The difficulty with this site is that it mixes grease and charge. A binder has to cover Phe6, Ala11, Leu14 and Trp26 on the target while also dealing with lysines (Lys5, Lys8, Lys19, Lys22) that sit close to acids (Glu20, Glu23, Asp27). A side chain that satisfies one charge can easily end up beside its opposite.

The target is a RelE/ParE-family toxin, the toxic half of a bacterial toxin-antitoxin pair. The binder is a 94-residue minibinder that meets it mainly through three helices. Both the structures and the outcomes here are computed, not measured, and real binding may turn out differently. "The template" means the best design so far, beginning with the starting design.

Target sequence: MYELKFDKNAADFLNKLEKEDKERIWDKLQQCKLNPFHFLEHLEDIEGFKLRVGDYRVVVDVDRTNNILHILKIGHRKNIYEN

Starting binder: MKLSDLSPEFRERLEELLDEAEREALRAGRVYKPYVAKGEISLDFVEFLAKGYVKTAVDLVAEEAGAKIDREDTDEFVERVGGKIYEKVLKILQ

Predicted structure:
């Protein structure tokens, strides 16, 4: 089972969300810990993965050696890749 | 239904899941301690993690019991029990 580690930018974004959206993202990440490659999709142009949660996207790096899911960025689908 | 309506079997199961939630929250506290000290991770986020682990424990026991717990009861429990776990995490952040 994987552990979650949140980057600062992802943590900040989560803190700003309404309760229901935070809970949906949290719940999906807990499911992802058990079977990450069932839920994660490869990013097309860079190394890494994305997780879809409604209108949100979560950028995830998978550390198989240490069993860590690094949560690098969370954003709305229309602007997640702008920065 | 309310969490107090769970059978003794599932109330005991919830206690086991809450022990794991506490261990997860304390582990998160240790991971994030240097980042909290630098101001890079807020205390609000650490509180969110502690309460999130408690919510996961409640959701799991409800699923195992085949029960639907009232949202208001879940919210009260998560705030109260998650808050107590958060207080323990704060001690390791000091």

### Candidate 1: S42Y, F45Y, R71D

This trio of swaps was predicted to diminish binding by a large margin, so the template stayed as it was. In the template, binder Ser42, in a loop, hydrogen-bonded to target Asn15. Phe45, on helix 2, sat against Phe6, Ala11, Leu14 and Asn15. Arg71, on helix 3, formed a salt bridge with Glu23, though Lys19 was also close. The model found no dependable pose for the variant, so its new contacts can't be read. One likely contributor is the charge reversal at 71, which would set an acid near Glu23, but the three swaps can't be separated.

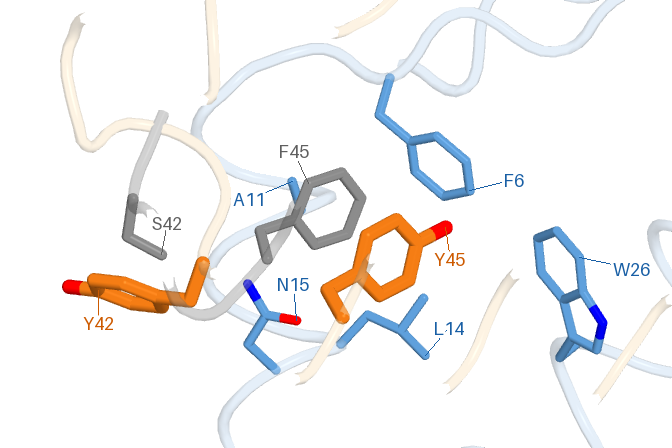
Close-up of S42Y and F45Y near target Phe6, Ala11, Leu14, Asn15 and Trp26, with old side chains gray, new ones orange and the target's residues blue. Each close-up shows one of several predicted models, with close polar atoms joined by dashes; the description keeps to bonds found in a majority of the models.

### Candidate 2: D44Q

This single swap outperformed the template in silico and became the new template. Residue 44 is on helix 2 of the binder, where Asp44 made only marginal contact with target Asn15. Gln44 rested firmly against it. Glutamine is longer than aspartate and carries no charge, which probably suits a neutral, polar neighbor like asparagine better.

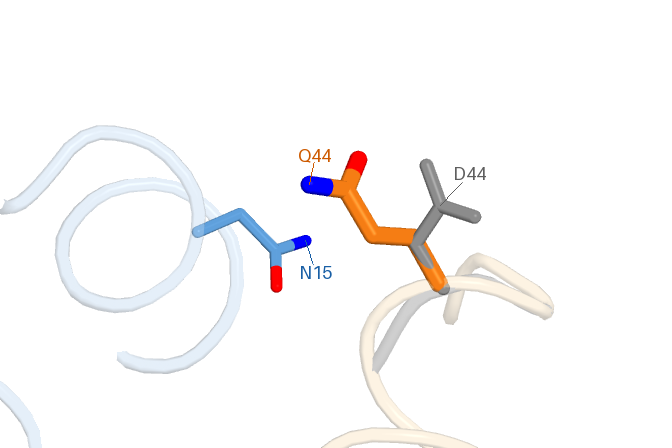
Close-up of D44Q beside target Asn15.

### Candidate 3: Y32A, Y35S, F45L

Here the model expected much weaker binding, and the template was kept. On helix 1 of the binder, the Tyr32 side chain had hydrogen-bonded to the backbone of target Phe6, while Tyr35 both hydrogen-bonded to Lys5 and lay against it. Phe45 filled the greasy patch around Phe6, Ala11 and Leu14. No reliable pose came back. All three swaps remove an aromatic ring, so lost contact area is a reasonable inference, but the blame can't be divided among them.

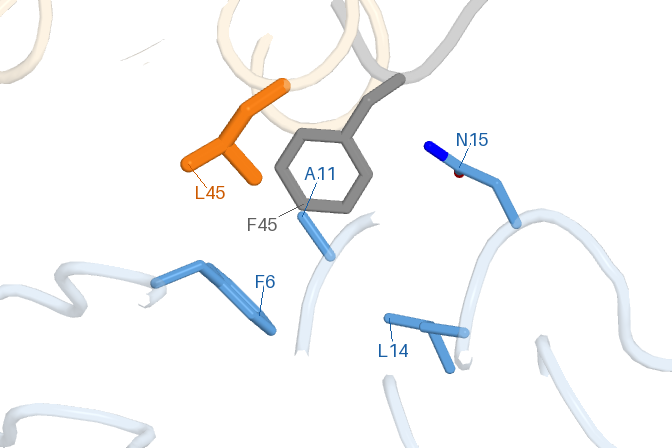
Close-up of F45L near target Phe6, Ala11, Leu14 and Asn15.

### Candidate 4: L60Q

This swap underperformed badly in silico, and the template did not change. Leu60 is on helix 2 of the binder but had no steady contact with the target, so the interface doesn't explain the result. Putting a polar side chain in place of a greasy one may have disturbed the binder itself, though that is a guess. The model could not place the variant with confidence.

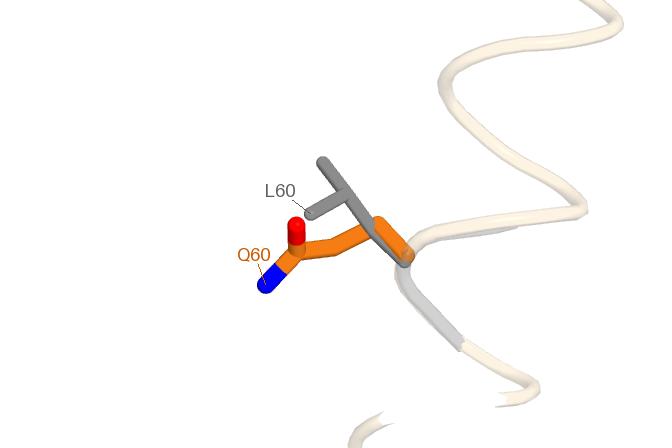
Close-up of L60Q, with the variant laid onto the earlier design's pose and no target residue close enough to be drawn.

### Candidate 5: F48S, K55A

Together these two swaps were predicted to cut binding severely, and the template stayed put. Both positions are on helix 2 of the binder. Phe48 had covered target Lys22 and Trp26; Lys55 had lain along Glu23 and paired with Asp27 in a salt bridge. Serine is small and polar and alanine has no charge, so neither could be expected to replace what was there. With no trustworthy pose, the share of each swap remains unknown.

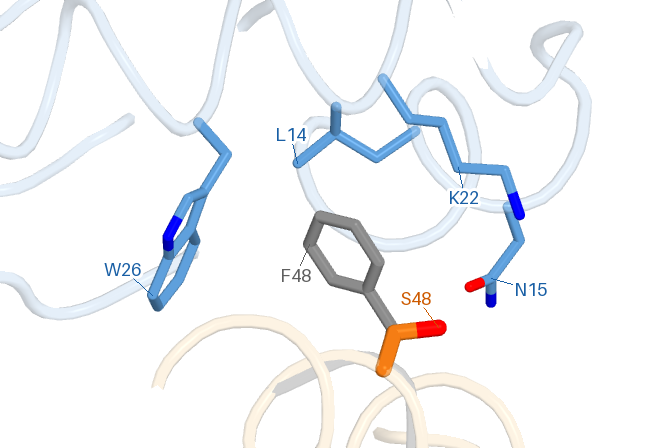
Close-up of F48S, with the variant laid onto the earlier design's pose, near target Leu14, Asn15, Lys22 and Trp26.

### Candidate 6: F48V

On its own, this swap was also predicted to diminish binding greatly, leaving the template in place. It isolates binder position 48, where Phe48 had been resting on target Lys22 and Trp26. Valine is still greasy, yet the model settled on no clear pose. The likely reason is size: valine is smaller and has no ring to spread over those two residues.

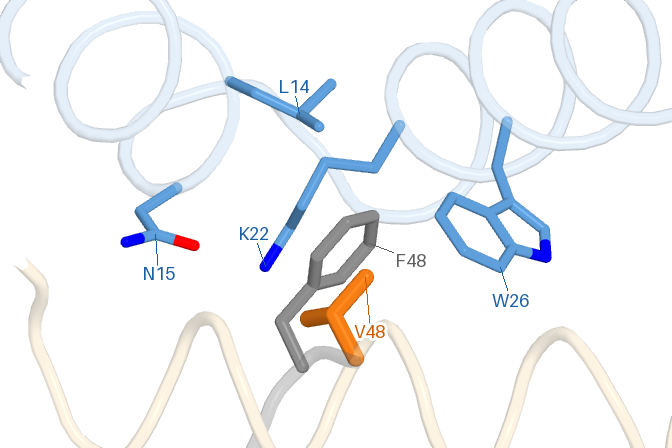
Close-up of F48V near target Leu14, Asn15, Lys22 and Trp26.

### Candidate 7: R27K, Y32V, L49I

This set fell far behind the template in silico and was not carried forward. Arg27, on helix 1 of the binder, had no steady contact with the target. Tyr32 held its side-chain hydrogen bond to the backbone of Phe6, and Leu49, on helix 2, sat against Phe6 and Trp26. Valine cannot form the hydrogen bond that Tyr32 made, which may have mattered. Still, the swaps came as a group and the variant had no dependable pose.

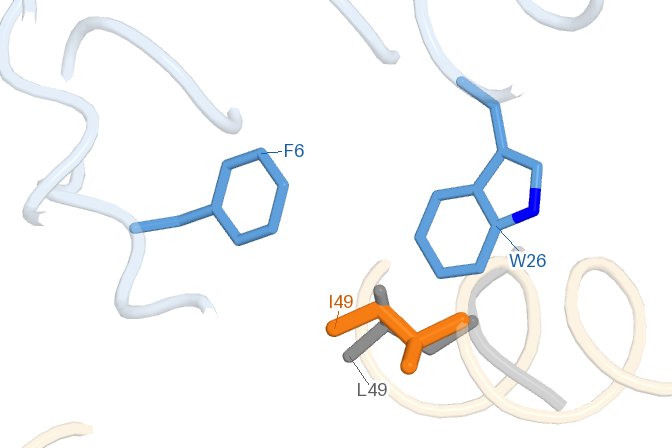
Close-up of L49I near target Phe6 and Trp26.

### Candidate 8: E40P, G52K

The pair was predicted to bind much more weakly, so the template held. Glu40, in a binder loop, grazed target Lys8. Gly52, on helix 2, hydrogen-bonded through its backbone to Trp26. Proline gives up the negative charge near Lys8, but that contact was so slight that it probably doesn't account for a drop this large. With no firm pose to inspect, the role of Lys52 stays open.

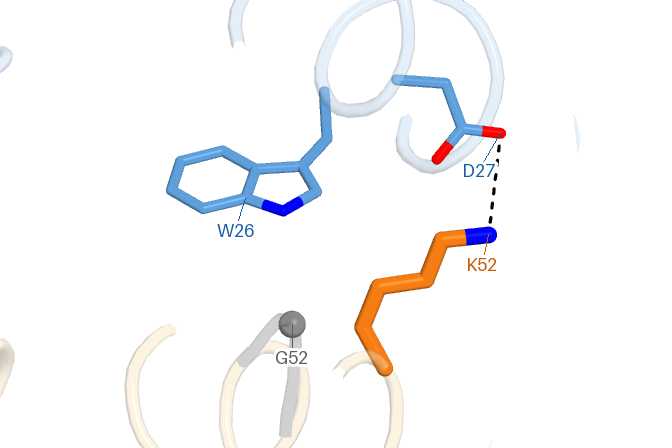
Close-up of G52K near target Trp26 and Asp27.

### Candidate 9: R71K

This swap underperformed the template in silico, plainly but without the collapse seen in some others, and it was dropped. Arg71, on helix 3 of the binder, had a salt bridge with target Glu23. Lys71 had no steady contact with the target at all. The positive charge was kept, so charge alone was evidently not enough; arginine's larger charged end may be what reaches Glu23.

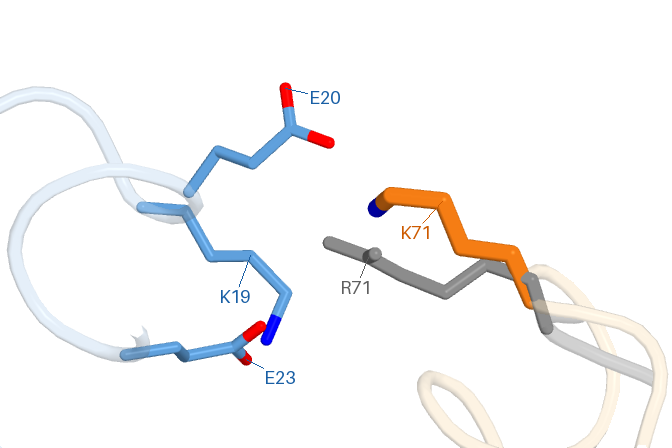
Close-up of R71K near target Lys19, Glu20 and Glu23.

### Candidate 10: R27S, G52M

This pair was predicted to boost binding and became the new template. Residue 27, on helix 1 of the binder, touched nothing steadily before or after. At 52, on helix 2, the backbone hydrogen bond to target Trp26 survived, and the new methionine side chain also lay against Trp26 and Glu23. Elsewhere, Glu40 gained contact with Lys8 while Tyr35 lost its packing against Lys5. The added greasy surface beside Trp26 is the likeliest source of the gain, although the two swaps weren't tested apart.

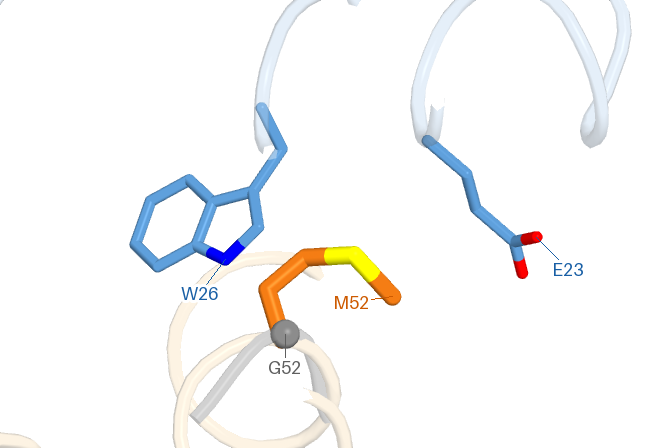
Close-up of G52M near target Glu23 and Trp26.

### Candidate 11: M52V, T56Q, R71T

These three swaps brought a large predicted loss, and the template was retained. Met52 had been covering target Glu23 and Trp26, Thr56, also on helix 2 of the binder, had hydrogen-bonded to Trp26, and Arg71 had bridged to Glu23. Threonine has no charge and so can't make that salt bridge, which is one plausible cause among three. The variant's own pose was too uncertain to interpret.

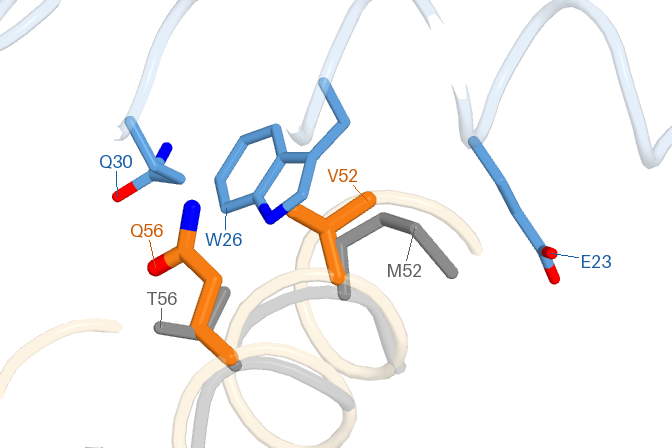
Close-up of M52V and T56Q, with the variant laid onto the earlier design's pose, near target Glu23, Trp26 and Gln30.

### Candidate 12: E24Q, S27R, P34E

This trio outperformed in silico and replaced the template. All three positions are on helix 1 of the binder, and none had a steady target contact beforehand. Arg27, the residue the starting design also had, now formed a salt bridge with target Glu3. Gln24 just reached Lys33, and Glu34 still touched nothing. Tyr35 regained its packing on Lys5, while Glu40 lost its contact with Lys8. The pairing of opposite charges at 27 probably helped, but the gain belongs to the set.

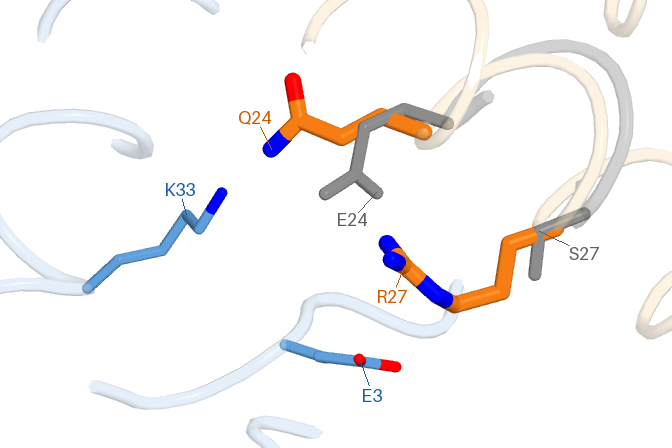
Close-up of S27R and E24Q near target Glu3 and Lys33.

### Candidate 13: R27K, Y53D

Binding was predicted to diminish sharply with this pair, and the template was left alone. Arg27 had its salt bridge with target Glu3, and Tyr53, on helix 2 of the binder, lay against Trp26. Aspartate is small, charged and not aromatic, so it makes a poor stand-in beside a tryptophan. That is the more obvious suspect, but the swaps were made together and no confident pose emerged.

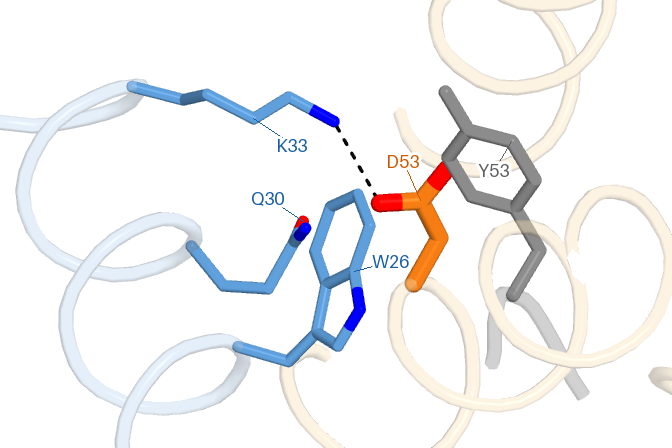
Close-up of Y53D near target Trp26, Gln30 and Lys33.

### Candidate 14: M52N, R71K

This pair, too, trailed the template by a wide margin in silico and was discarded. Met52 had been resting on target Glu23 and Trp26, with its backbone hydrogen-bonded to Trp26. Arg71 now bridged to Glu20, with Lys19 still nearby. Asparagine is shorter and more polar than methionine, so it probably covers Trp26 less well. The model gave no reliable pose, and the two effects stay entangled.

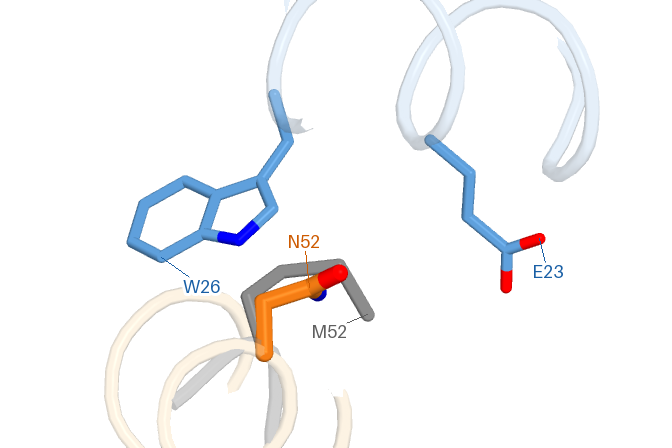
Close-up of M52N near target Glu23 and Trp26.

### Candidate 15: F48M, M52R

The prediction here was a large loss of binding, and the template went forward unchanged. Phe48 had been covering target Lys22, and Met52 had been in contact with Glu23 and Trp26. Methionine is greasy but not aromatic, which may make it a weaker cover at 48. Arginine at 52 might have been expected to attract Glu23, yet no dependable pose appeared, and the contacts don't say why.

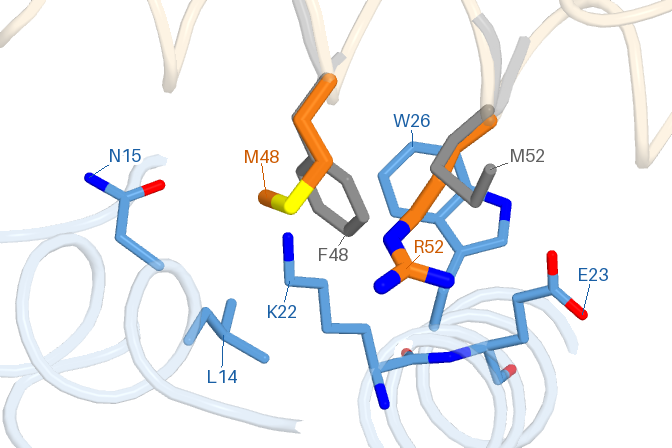
Close-up of F48M and M52R, with the variant laid onto the earlier design's pose, near target Leu14, Asn15, Lys22, Glu23 and Trp26.

### Candidate 16: Y35F, D75S

These swaps were predicted to diminish binding, a plain loss rather than a drastic one, and the template stood. Phe35, on helix 1 of the binder, still lay against target Lys5 but lost tyrosine's hydrogen bond to it. On helix 3, Asp75 had a salt bridge with Lys19, despite Glu23 being close; Ser75 kept only a hydrogen bond. Both swaps weakened polar links to lysines, which fits the result without showing which mattered more.

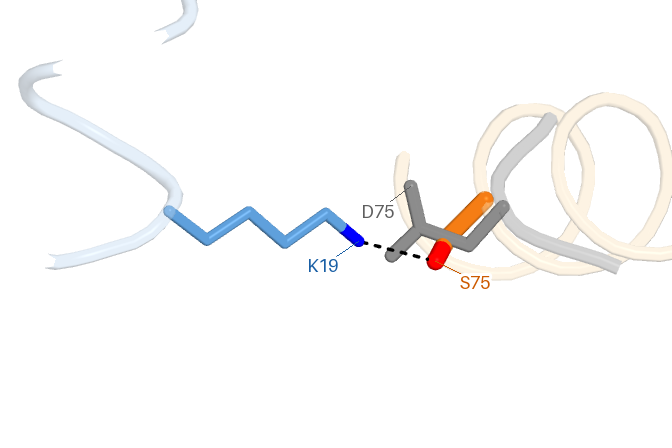
Close-up of D75S beside target Lys19.

### The overall best

The best design was the template set by candidate 12. It differs from the starting binder by E24Q, P34E, D44Q and G52M, with Arg27 back in place, and it was predicted to bind far better than the start.

Final binder: MKLSDLSPEFRERLEELLDEAERQALRAGRVYKEYVAKGEISLQFVEFLAKMYVKTAVDLVAEEAGAKIDREDTDEFVERVGGKIYEKVLKILQ

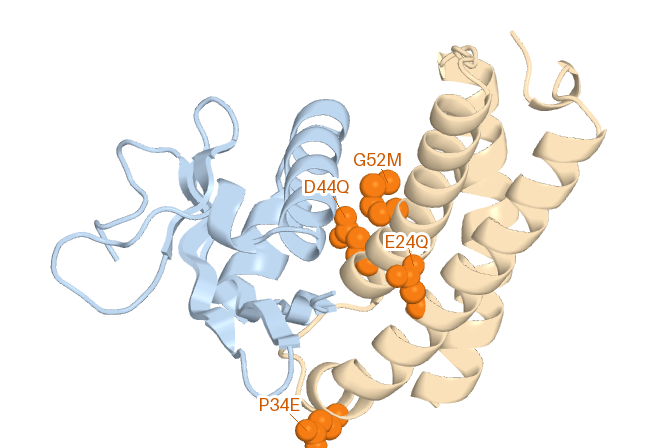
The whole final complex, with the target pale blue, the binder pale orange and the side chains that differ from the start shown as orange spheres.

### What this target wants from a binder

The predictions favor a greasy, largely aromatic helix 2. Position 48 has the clearest case: phenylalanine was needed there, since valine alone brought a large loss. Phe45 against Phe6, Ala11 and Leu14, Leu49 against Phe6 and Trp26, and Tyr53 against Trp26 also look worth keeping, though each was changed only alongside other residues. At 52, methionine looks best beside Trp26 and Glu23; lysine, valine, asparagine and arginine all appeared in failed sets. At 44, a neutral, polar glutamine is favored over aspartate next to Asn15.

Around that core, charges need matching. Arginine at 71 is favored for reaching Glu23 or Glu20, and even lysine did worse. Arg27 toward Glu3, Lys55 toward Asp27 and Asp75 toward Lys19 look useful, with less certainty. Tyrosines at 32 and 35 offer hydrogen bonds to the Phe6 backbone and to Lys5.

The predictions advise against shrinking the aromatics, reversing or removing paired charges, and making Leu60 polar, even though it doesn't touch the target. Asp59 sits near the like-charged Asp27 and was never varied, so it remains an open question.